# Reading an acidic surface: a nanobody against a DNA repair protein

One aspartate sits near the middle of this site, on a helix with other acids on either side. Any binder that lands here has to answer its negative charge. The target is a DNA repair protein from the bacterium Tenacibaculum, perhaps only one domain of it.

Target: MENNILKHKGYFGSIDIDFNENILFGKIIDIDDLVNYEAKTPSELKKVFLEAVEDYLDTCKEIGKIL

The central aspartate is the target's Asp55. Its helix also presents Glu51, Asp58 and Glu62, while a neighbouring strand, Asn36-Tyr37-Glu38, offers an edge for backbone pairing. The binder is a nanobody, numbered sequentially along the chain.

Starting nanobody: QVQLQESGGGLVQAGGSLRLSCAKSGRTDIVYRMGWFRQAPGKEREFVAAIRWSRGTTNYADSVKGRFTILRDKGMNTAYLQMNSLEPEDTAVYYCAAQTFVSSDPTKFNFWGQGTQVTVSS

Here is the predicted structure of the unmutated complex.
Amino acid sequence: MENNILKHKGYFGSIDIDFNENILFGKIIDIDDLVNYEAKTPSELKKVFLEAVEDYLDTCKEIGKIL
Amino acid sequence: QVQLQESGGGLVQAGGSLRLSCAKSGRTDIVYRMGWFRQAPGKEREFVAAIRWSRGTTNYADSVKGRFTILRDKGMNTAYLQMNSLEPEDTAVYYCAAQTFVSSDPTKFNFWGQGTQVTVSS
Repeated sequence: MENNILKHKGYFGSIDIDFNENILFGKIIDIDDLVNYEAKTPSELKKVFLEAVEDYLDTCKEIGKIL
Repeated sequence: QVQLQESGGGLVQAGGSLRLSCAKSGRTDIVYRMGWFRQAPGKEREFVAAIRWSRGTTNYADSVKGRFTILRDKGMNTAYLQMNSLEPEDTAVYYCAAQTFVSSDPTKFNFWGQGTQVTVSS
């Protein structure tokens, strides 16, 4: 159950599989913006999810968006 | 939809320099990386450089390291490719690219400009 969701700094991320492209992908859940990520392995997916959250937070801070 | 407009291409002698610009615009998702690719006639499109928009981390193809620099100006919504010590082998159409998703492959991009010609004469 817990293996089906990513978590970082209070944000959650989905995990999906594209069997045709052999790629893992997902998005940050329950936010107003679309923040997608993808990787070829589970460990890489965790890394790009963390990166996506950090980049999202940096961007929101820069443009003054209240989270 | 991210829209990308390249400029700065042209003819230059070997050993010279050029600076390409790419302005991003449009109502779209957050851009996470901007990059440059190039394609010479009869060859596959190849990666040149990329920059992480928020933090400024860069990646370069080995063939351009030390000669090319990718830069961005967040206020102008513009990425640049400073090309120094140009060689005839750098002759190609240069494409600006944008990434609106985060990928473990730093060369994977989903929006593209129309391209600008760079010609390096010997």

In the starting model, the nanobody's Arg52 (CDR2) forms salt bridges with the target's Glu51 and Asp55. Val102 (CDR3) pairs backbone to backbone with the target's Asn36 and Glu38, and Lys108 (CDR3) forms a salt bridge with Glu38.

Structures and outcomes here are all computed, and no experiment stands behind them. Each round compares its swaps with the parent sequence, the best design so far. All swaps are in the nanobody; try guessing each outcome before reading on.

## Round 1: p.Arg55Gly

Arg55 lies in CDR2, where it forms salt bridges with the target's Glu54 and Asp58. The swap replaces it with glycine, which has no side chain.

Predicted affinity falls, and the parent sequence stays as it was. Gly55 only grazes the target's Glu62. The likely reason is the loss of a positive charge facing acids.

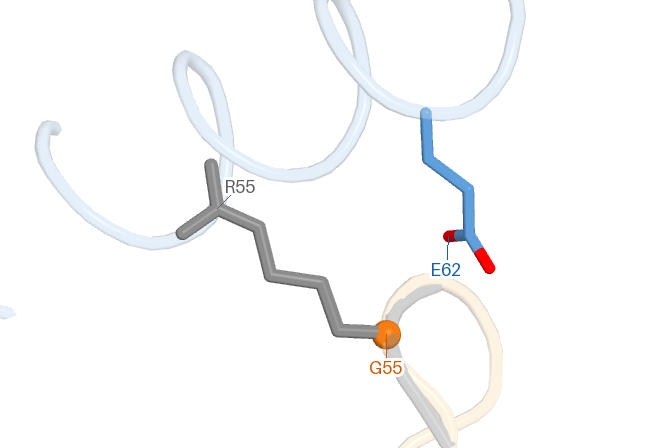
Close-up of p.Arg55Gly, with the old side chain in gray, the new residue in orange and the target's Glu62 in blue; the old binder is laid onto the new pose. Each close-up shows one of several predicted models, with close polar atoms joined by dashes; a bond that most other predictions lack is treated as absent in the text.

## Round 2: p.Asp29Gly

Asp29, in CDR1, makes only slight contact with the target's Leu34. The swap removes its side chain and its negative charge.

The variant outperforms its parent in silico, so Gly29 is carried forward. Gly29 makes no steady contact with the target, so the gain does not come from a new interaction. Perhaps removing an acid from a binder that faces an acidic surface eases repulsion.

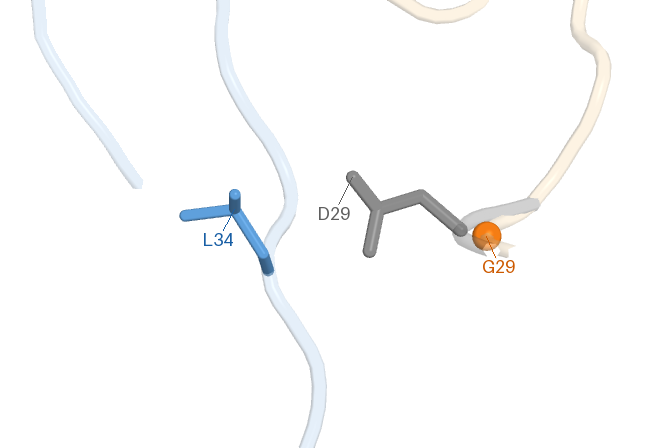
Close-up of p.Asp29Gly near the target's Leu34.

## Round 3: p.Tyr32Leu/p.Ser54Tyr/p.Phe101Pro

Three loops change together. Tyr32 (CDR1) packs against the target's Asp55. Ser54 (CDR2) hydrogen-bonds to Asp55 and packs against it and Asp58. Phe101 (CDR3) lies against the target's Asn36 and Glu38.

Predicted affinity falls steeply, and the parent sequence is kept. The model is too uncertain for any new contact to be read, and the three swaps cannot be told apart. Leucine does, however, give up tyrosine's polar hydroxyl beside a charged aspartate.

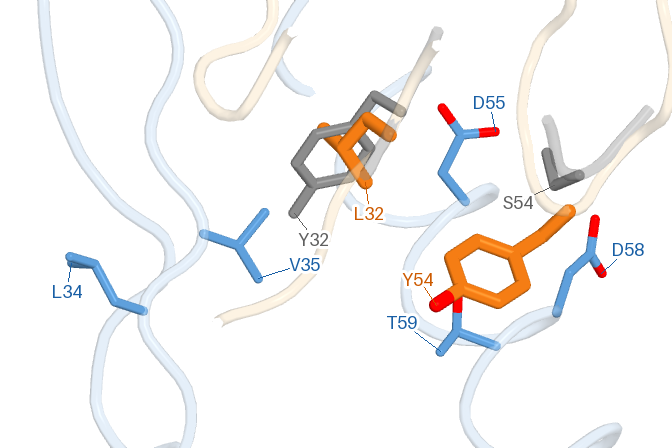
Close-up of p.Ser54Tyr and p.Tyr32Leu, with the target's Leu34, Val35, Asp55, Asp58 and Thr59.

## Round 4: p.Ser54Asp

Ser54 is now changed alone. It hydrogen-bonds to the target's Asp55 and packs against Asp55 and Asp58; the swap puts an acid in its place.

This single change is predicted to diminish binding severely, and Ser54 stays. No reliable placement emerges for Asp54. Like charges offer a plausible reason, since the new aspartate would face two of the target's own.

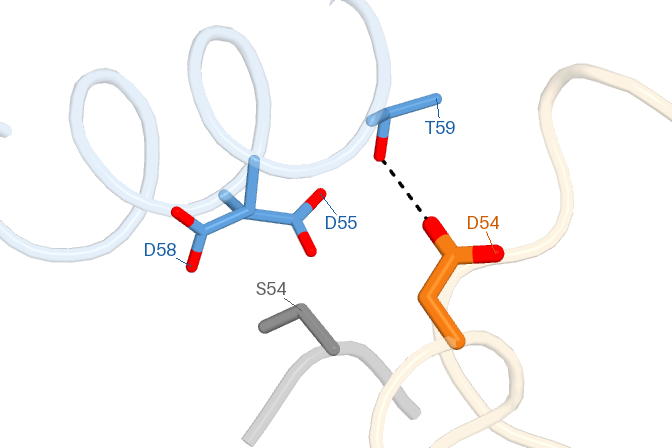
Close-up of p.Ser54Asp, with the target's Asp55, Asp58 and Thr59.

## Round 5: p.Tyr32Leu/p.Arg55Lys/p.Ser103Tyr

Tyr32 again gives way to leucine, losing its packing on the target's Asp55. Arg55, which bridges to Glu54 and Asp58, becomes lysine. In CDR3, Ser103, which hydrogen-bonds to and packs on the target's Glu38, becomes a bulky tyrosine.

The triple variant badly underperforms its parent in silico and is dropped. Its interface is not modelled confidently enough to say what the new side chains do. Because Arg55Lys keeps the positive charge, it is not the obvious suspect, but the round cannot separate the three.

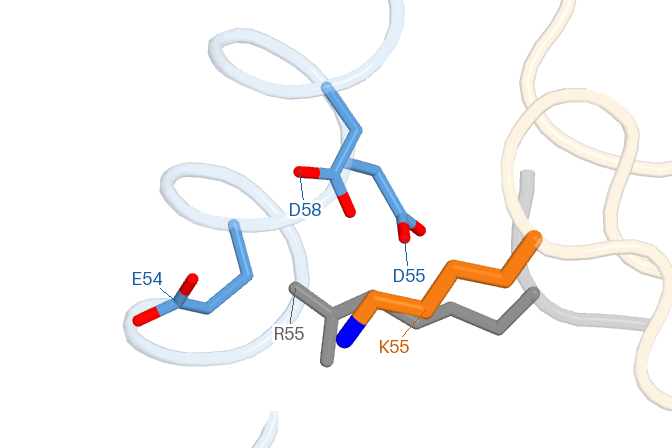
Close-up of p.Arg55Lys, with the target's Glu54, Asp55 and Asp58.

## Round 6: p.Tyr32Val/p.Ser54Tyr

Both positions have been changed before. Tyr32 packs on the target's Asp55, and Ser54 hydrogen-bonds to that same residue while also touching Asp58. Here they become valine and tyrosine.

Again predicted affinity drops a long way, and the parent sequence is unchanged. The new contacts cannot be trusted. Valine, like leucine, cannot hydrogen-bond through its side chain, which may matter next to Asp55, though Ser54Tyr may share the blame.

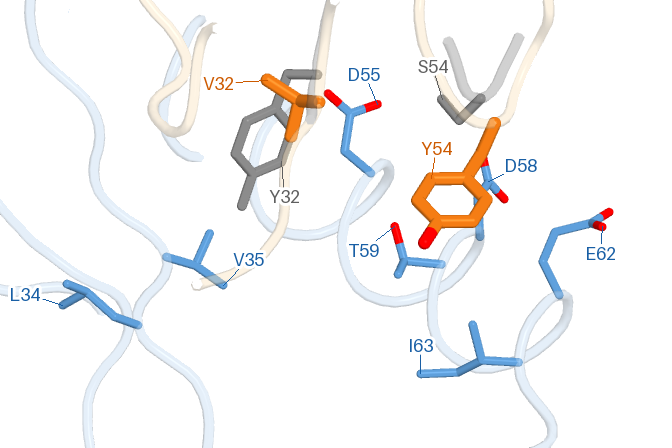
Close-up of p.Ser54Tyr and p.Tyr32Val, with the target's Leu34, Val35, Asp55, Asp58, Thr59, Glu62 and Ile63.

## Round 7: p.Tyr32Asn

Tyr32 changes alone this time, from a large aromatic that packs on the target's Asp55 to a small, polar asparagine.

The swap is predicted to boost binding, and Asn32 joins Gly29 in the parent sequence. Asn32 hydrogen-bonds to Asp55, a likely source of the gain. Nearby, the nanobody's Val102 shifts its packing from the target's Tyr37 to Glu51.

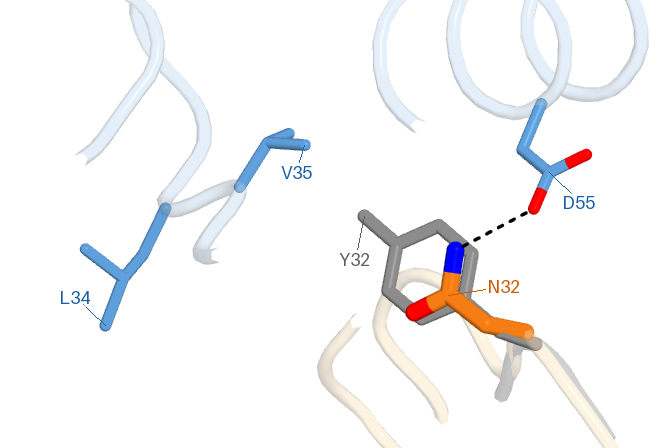
Close-up of p.Tyr32Asn, with the target's Leu34, Val35 and Asp55.

## Round 8: p.Asn32Tyr/p.Ser54Val/p.Phe101Thr

Asn32, with its hydrogen bond to the target's Asp55, returns to tyrosine. Ser54, bonded to Asp55 and packed on Asp55 and Asp58, becomes valine. Phe101, lying on Asn36 and Glu38, becomes threonine.

Predicted affinity barely moves, so the parent sequence stands. Tyr32 now hydrogen-bonds to the target's Glu51 and packs on Asp55, Val54 rests on Asp58 and Thr59, and Thr101 touches Asn36, Tyr37 and Glu38. Against these, Arg33 loses its salt bridge with Glu51 and Arg55 its bridge with Glu54. Gains and losses may simply cancel.

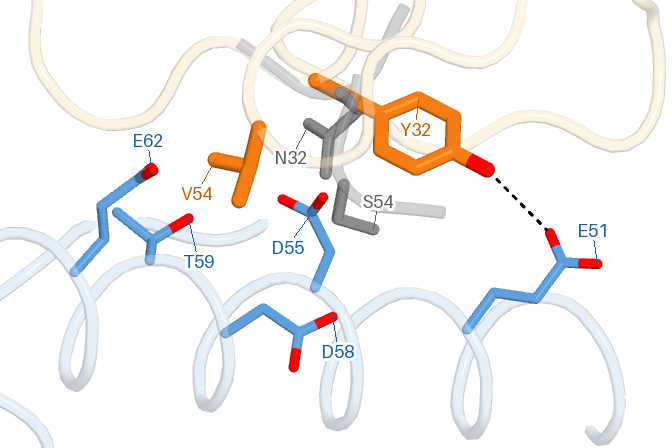
Close-up of p.Ser54Val and p.Asn32Tyr, with the target's Glu51, Asp55, Asp58, Thr59 and Glu62.

## Round 9: p.Arg33Gln/p.Arg52Met/p.Lys108Arg

These swaps fall on three basic residues. Arg33 (CDR1) bridges to the target's Glu51. Arg52 bridges to Asp55, and its side chain hydrogen-bonds to the backbone of Glu51. Lys108 bridges to Glu38. Only the last swap preserves charge.

The variant is predicted to bind far less well, and the parent sequence is retained. The pose is too doubtful to interpret in detail. Losing two positive charges opposite acids is a reasonable explanation, but the swaps were not tested apart.

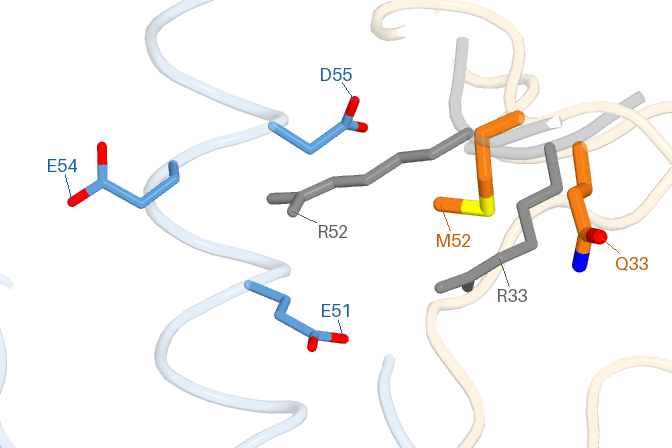
Close-up of p.Arg52Met and p.Arg33Gln, with the target's Glu51, Glu54 and Asp55.

## Round 10: p.Gly29His/p.Ser54Val

Gly29 has no steady partner on the target; histidine would give it a ring. Ser54, with its hydrogen bond to the target's Asp55, becomes valine once more.

In silico the pair falls far behind its parent, and neither swap is kept. No dependable contacts can be read for either residue. Valine does give up serine's hydroxyl, yet it was tolerated in round 8, so the cause stays open.

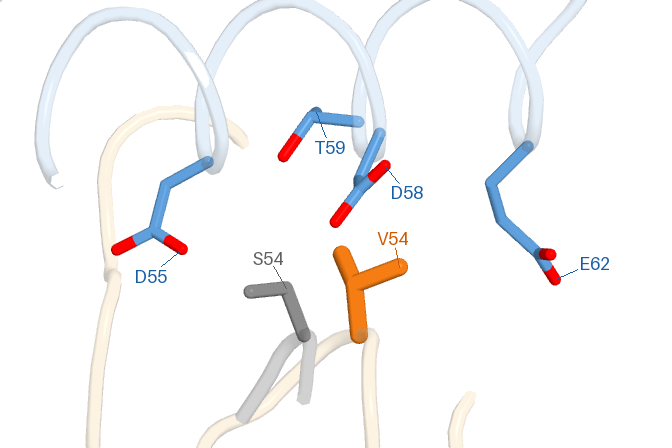
Close-up of p.Ser54Val, with the target's Asp55, Asp58, Thr59 and Glu62.

## Round 11: p.Arg55Lys/p.Phe101Thr

Arg55 bridges to the target's Glu54 and Asp58, and Phe101 packs on Asn36 and Glu38. One swap keeps the charge; the other trades an aromatic for a small polar residue.

Predicted affinity rises, and both Lys55 and Thr101 enter the parent sequence. Lys55 keeps the salt bridge with Asp58 but not the one with Glu54. Thr101 reaches Asn36, Tyr37 and Glu38, and Val102 regains its packing on Tyr37. The fuller contact along the strand may help, though the two swaps arrive together.

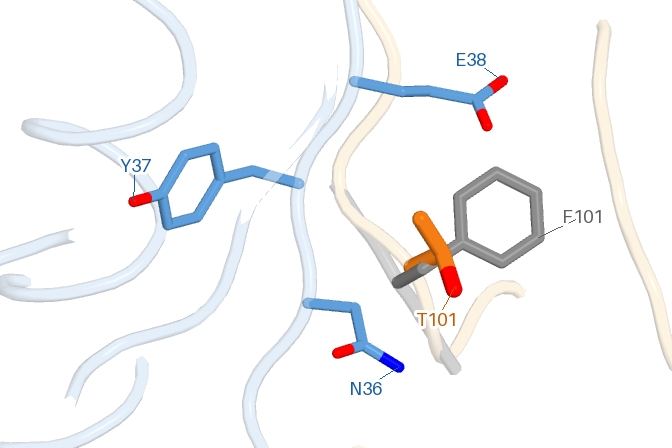
Close-up of p.Phe101Thr, with the target's Asn36, Tyr37 and Glu38.

## Round 12: p.Gly29His/p.Asn32Tyr/p.Phe109Met

Gly29 touches nothing steadily, Asn32 hydrogen-bonds to the target's Asp55, and Phe109, in CDR3, has no steady target contact. They become histidine, tyrosine and methionine.

The trio outperforms its parent in silico, and all three swaps are carried forward. His29 hydrogen-bonds to the target's Asp33 and packs on it and Ile63. Tyr32 hydrogen-bonds to Glu51 and packs on Asp55, while Met109 still makes no steady contact. Arg52 regains a salt bridge with Glu51 and Thr101 gains a hydrogen bond to Asn36, but Arg33 loses its bridge with Glu51 and Lys55 its bridge with Asp58. The new polar contacts in CDR1 probably contribute; no single swap can claim the gain.

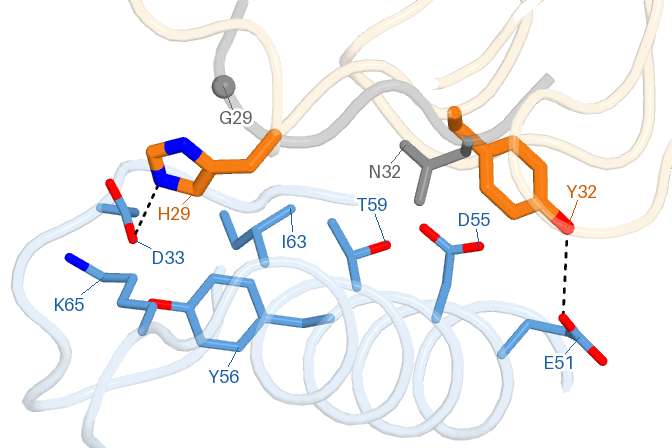
Close-up of p.Gly29His and p.Asn32Tyr, with the target's Asp33, Glu51, Asp55, Tyr56, Thr59, Ile63 and Lys65.

## Round 13: p.Arg27Phe/p.Val102Thr/p.Ser104Ala

Arg27 (CDR1) bridges to the target's Asp33. Val102 pairs through its backbone with Asn36 and Glu38 and packs on Tyr37, Val48 and Ala52. Ser104 lightly touches Glu44 and Val48.

Predicted affinity collapses, and the parent sequence remains. Phe27 finds no steady partner, and Ile30 loses its packing on Asp33. Thr102 keeps the backbone pairing and the packing, and Ala104 packs on Glu44. The lost charge opposite Asp33 is the clearest deficit, though not an isolated one.

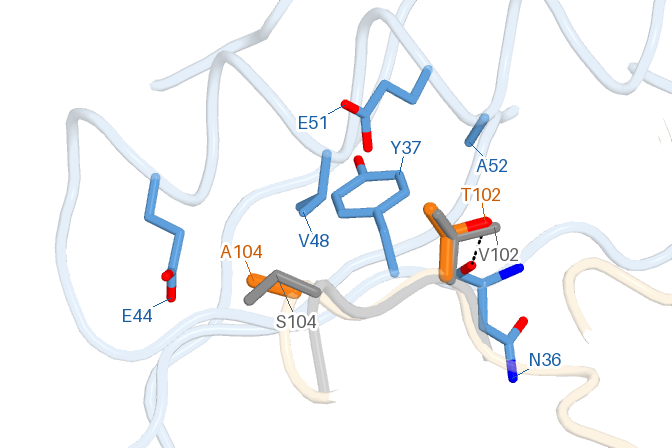
Close-up of p.Val102Thr and p.Ser104Ala, with the target's Asn36, Tyr37, Glu44, Val48, Glu51 and Ala52.

## Round 14: p.Arg27Trp/p.Tyr32Gly/p.Arg52Lys

Arg27 bridges to the target's Asp33. Tyr32 hydrogen-bonds to Glu51 and packs on Asp55. Arg52 bridges to both of those acids.

The combination is predicted to diminish binding greatly, and nothing is kept. Trp27 makes no steady contact, Gly32 merely brushes Asp55, and Lys52 holds Glu51 but not Asp55. Several polar and charged contacts vanish at once, which could explain the drop without assigning it to one swap.

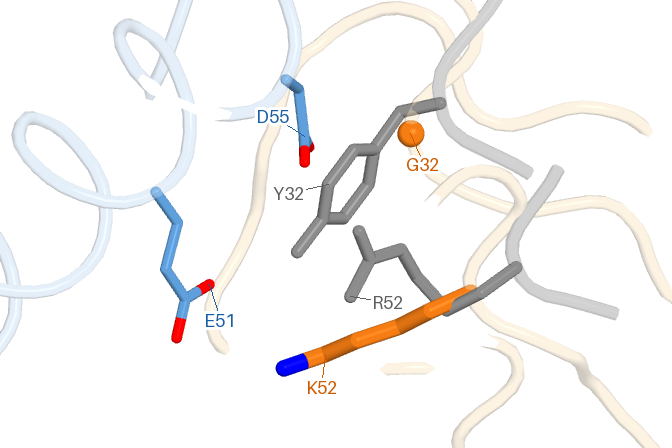
Close-up of p.Arg52Lys and p.Tyr32Gly, with the target's Glu51 and Asp55.

## Round 15: p.Ser54Gly

In the current parent, Ser54 has only a faint contact with the target's Asp55. Glycine removes its small side chain.

Predicted affinity holds about level, so Ser54 stays. Gly54 touches Asp55 just as faintly, consistent with a side chain that contributes little in this pose.

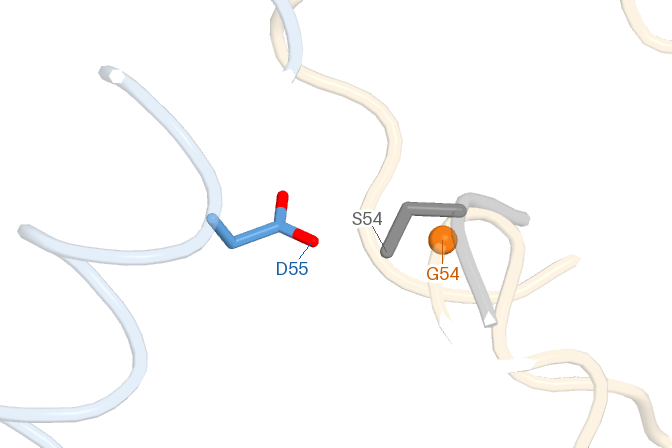
Close-up of p.Ser54Gly near the target's Asp55.

## Round 16: p.Thr100Lys

Thr100, in CDR3, sits at the margin of the interface and grazes the target's Asn36. Lysine adds length and a positive charge.

In silico, the variant is roughly a match for its parent, which is left unchanged. Lys100 touches Asn36 no more firmly, so its charge seems to find no partner. Some neighbouring contacts disappear, including Thr101's hydrogen bond to Asn36, without a clear cost.

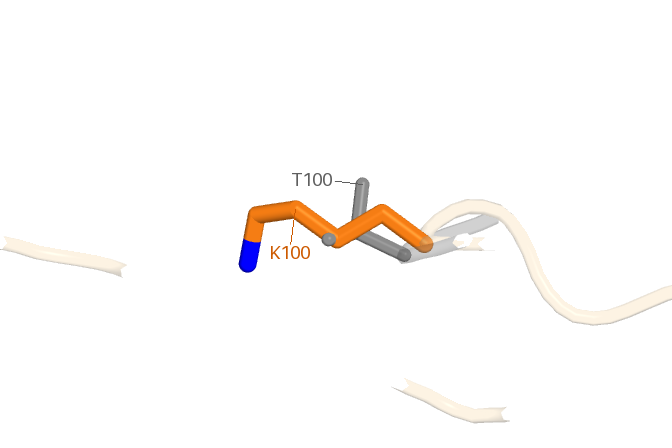
Close-up of p.Thr100Lys, with no target residue close enough to be drawn.

## Round 17: p.Thr101Phe

Thr101 hydrogen-bonds to the target's Asn36 and packs on Asn36, Tyr37 and Glu38. This swap, made alone, restores the phenylalanine of the starting nanobody.

The reversal underperforms in silico, and Thr101 is retained. Phe101 packs on Asn36 and Glu38 but loses Tyr37 and the hydrogen bond, which phenylalanine's side chain cannot make. That loss probably matters here.

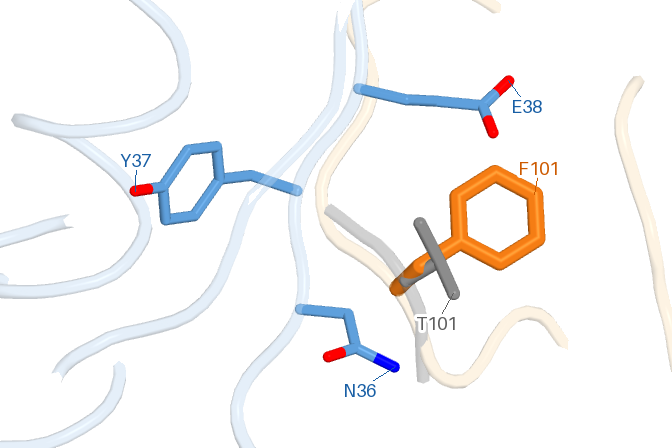
Close-up of p.Thr101Phe, with the target's Asn36, Tyr37 and Glu38.

## Round 18: p.Tyr32Phe/p.Arg52Asp/p.Ser104Ala

Tyr32 hydrogen-bonds to the target's Glu51 and packs on Asp55, Arg52 bridges to both acids, and Ser104 grazes Glu44 and Val48.

Predicted affinity plunges, and the parent sequence holds. Phe32 still packs on Asp55 but loses the hydrogen bond, Asp52 has no steady contact, and Ala104 only skims the surface. Reversing the charge at position 52, opposite two acids, is the likeliest main fault, though the swaps come together.

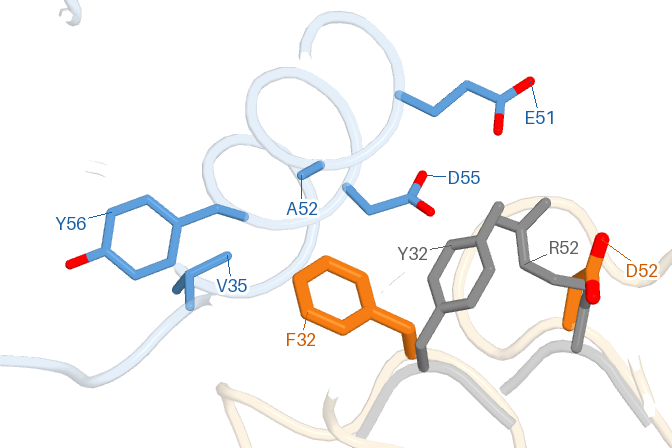
Close-up of p.Tyr32Phe and p.Arg52Asp, with the target's Val35, Glu51, Ala52, Asp55 and Tyr56.

## What this target wants from a binder

The best design is the parent sequence set in round 12. Relative to the start it carries p.Asp29His/p.Arg55Lys/p.Phe101Thr/p.Phe109Met, with Tyr32 back in place, and its predicted affinity is far higher.

Final nanobody: QVQLQESGGGLVQAGGSLRLSCAKSGRTHIVYRMGWFRQAPGKEREFVAAIRWSKGTTNYADSVKGRFTILRDKGMNTAYLQMNSLEPEDTAVYYCAAQTTVSSDPTKMNFWGQGTQVTVSS

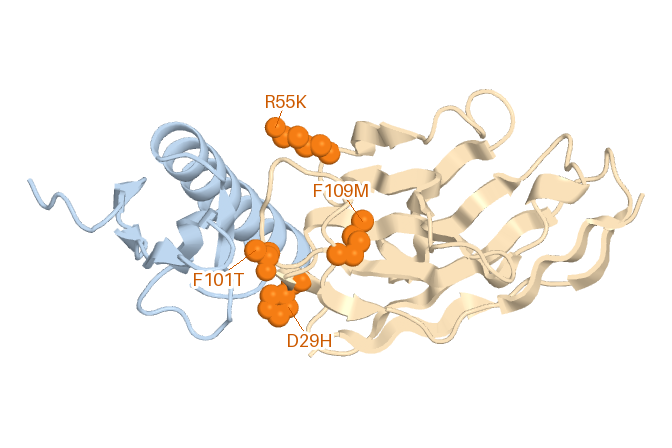
The whole final complex, with the target in pale blue, the nanobody in pale orange and the side chains that differ from the start as orange spheres.

The predictions favor positive charge facing the target's acids. In the final model Arg27 bridges to Asp33, Arg52 to Glu51 and Asp55, Lys55 to Glu51, Lys74 to Glu62 and Lys108 to Glu38. Position 55 gives the cleanest evidence, since glycine alone hurts there and lysine is accepted in a winning pair. Every replacement of Arg27 or Arg52 fared far worse, but always in company, so their individual weight is unproven.

Position 32 favors a side chain that can hydrogen-bond to Asp55 or Glu51: asparagine and tyrosine both serve, while leucine, valine, glycine and phenylalanine appear only in losing combinations. At position 29, losing the aspartate helps, and histidine can reach Asp33, although its results depend on its companions.

Along the target's strand, position 101 favors threonine over phenylalanine in the later parent, and Val102 supplies backbone pairing with packing on Tyr37, Val48 and Ala52. Position 54 tolerates glycine but not aspartate; tyrosine there appears only in failures, and valine gives mixed results.

Above all, the predictions advise against placing acids opposite Asp55 and its neighbours, or giving up basic and hydrogen-bonding side chains there for greasy ones.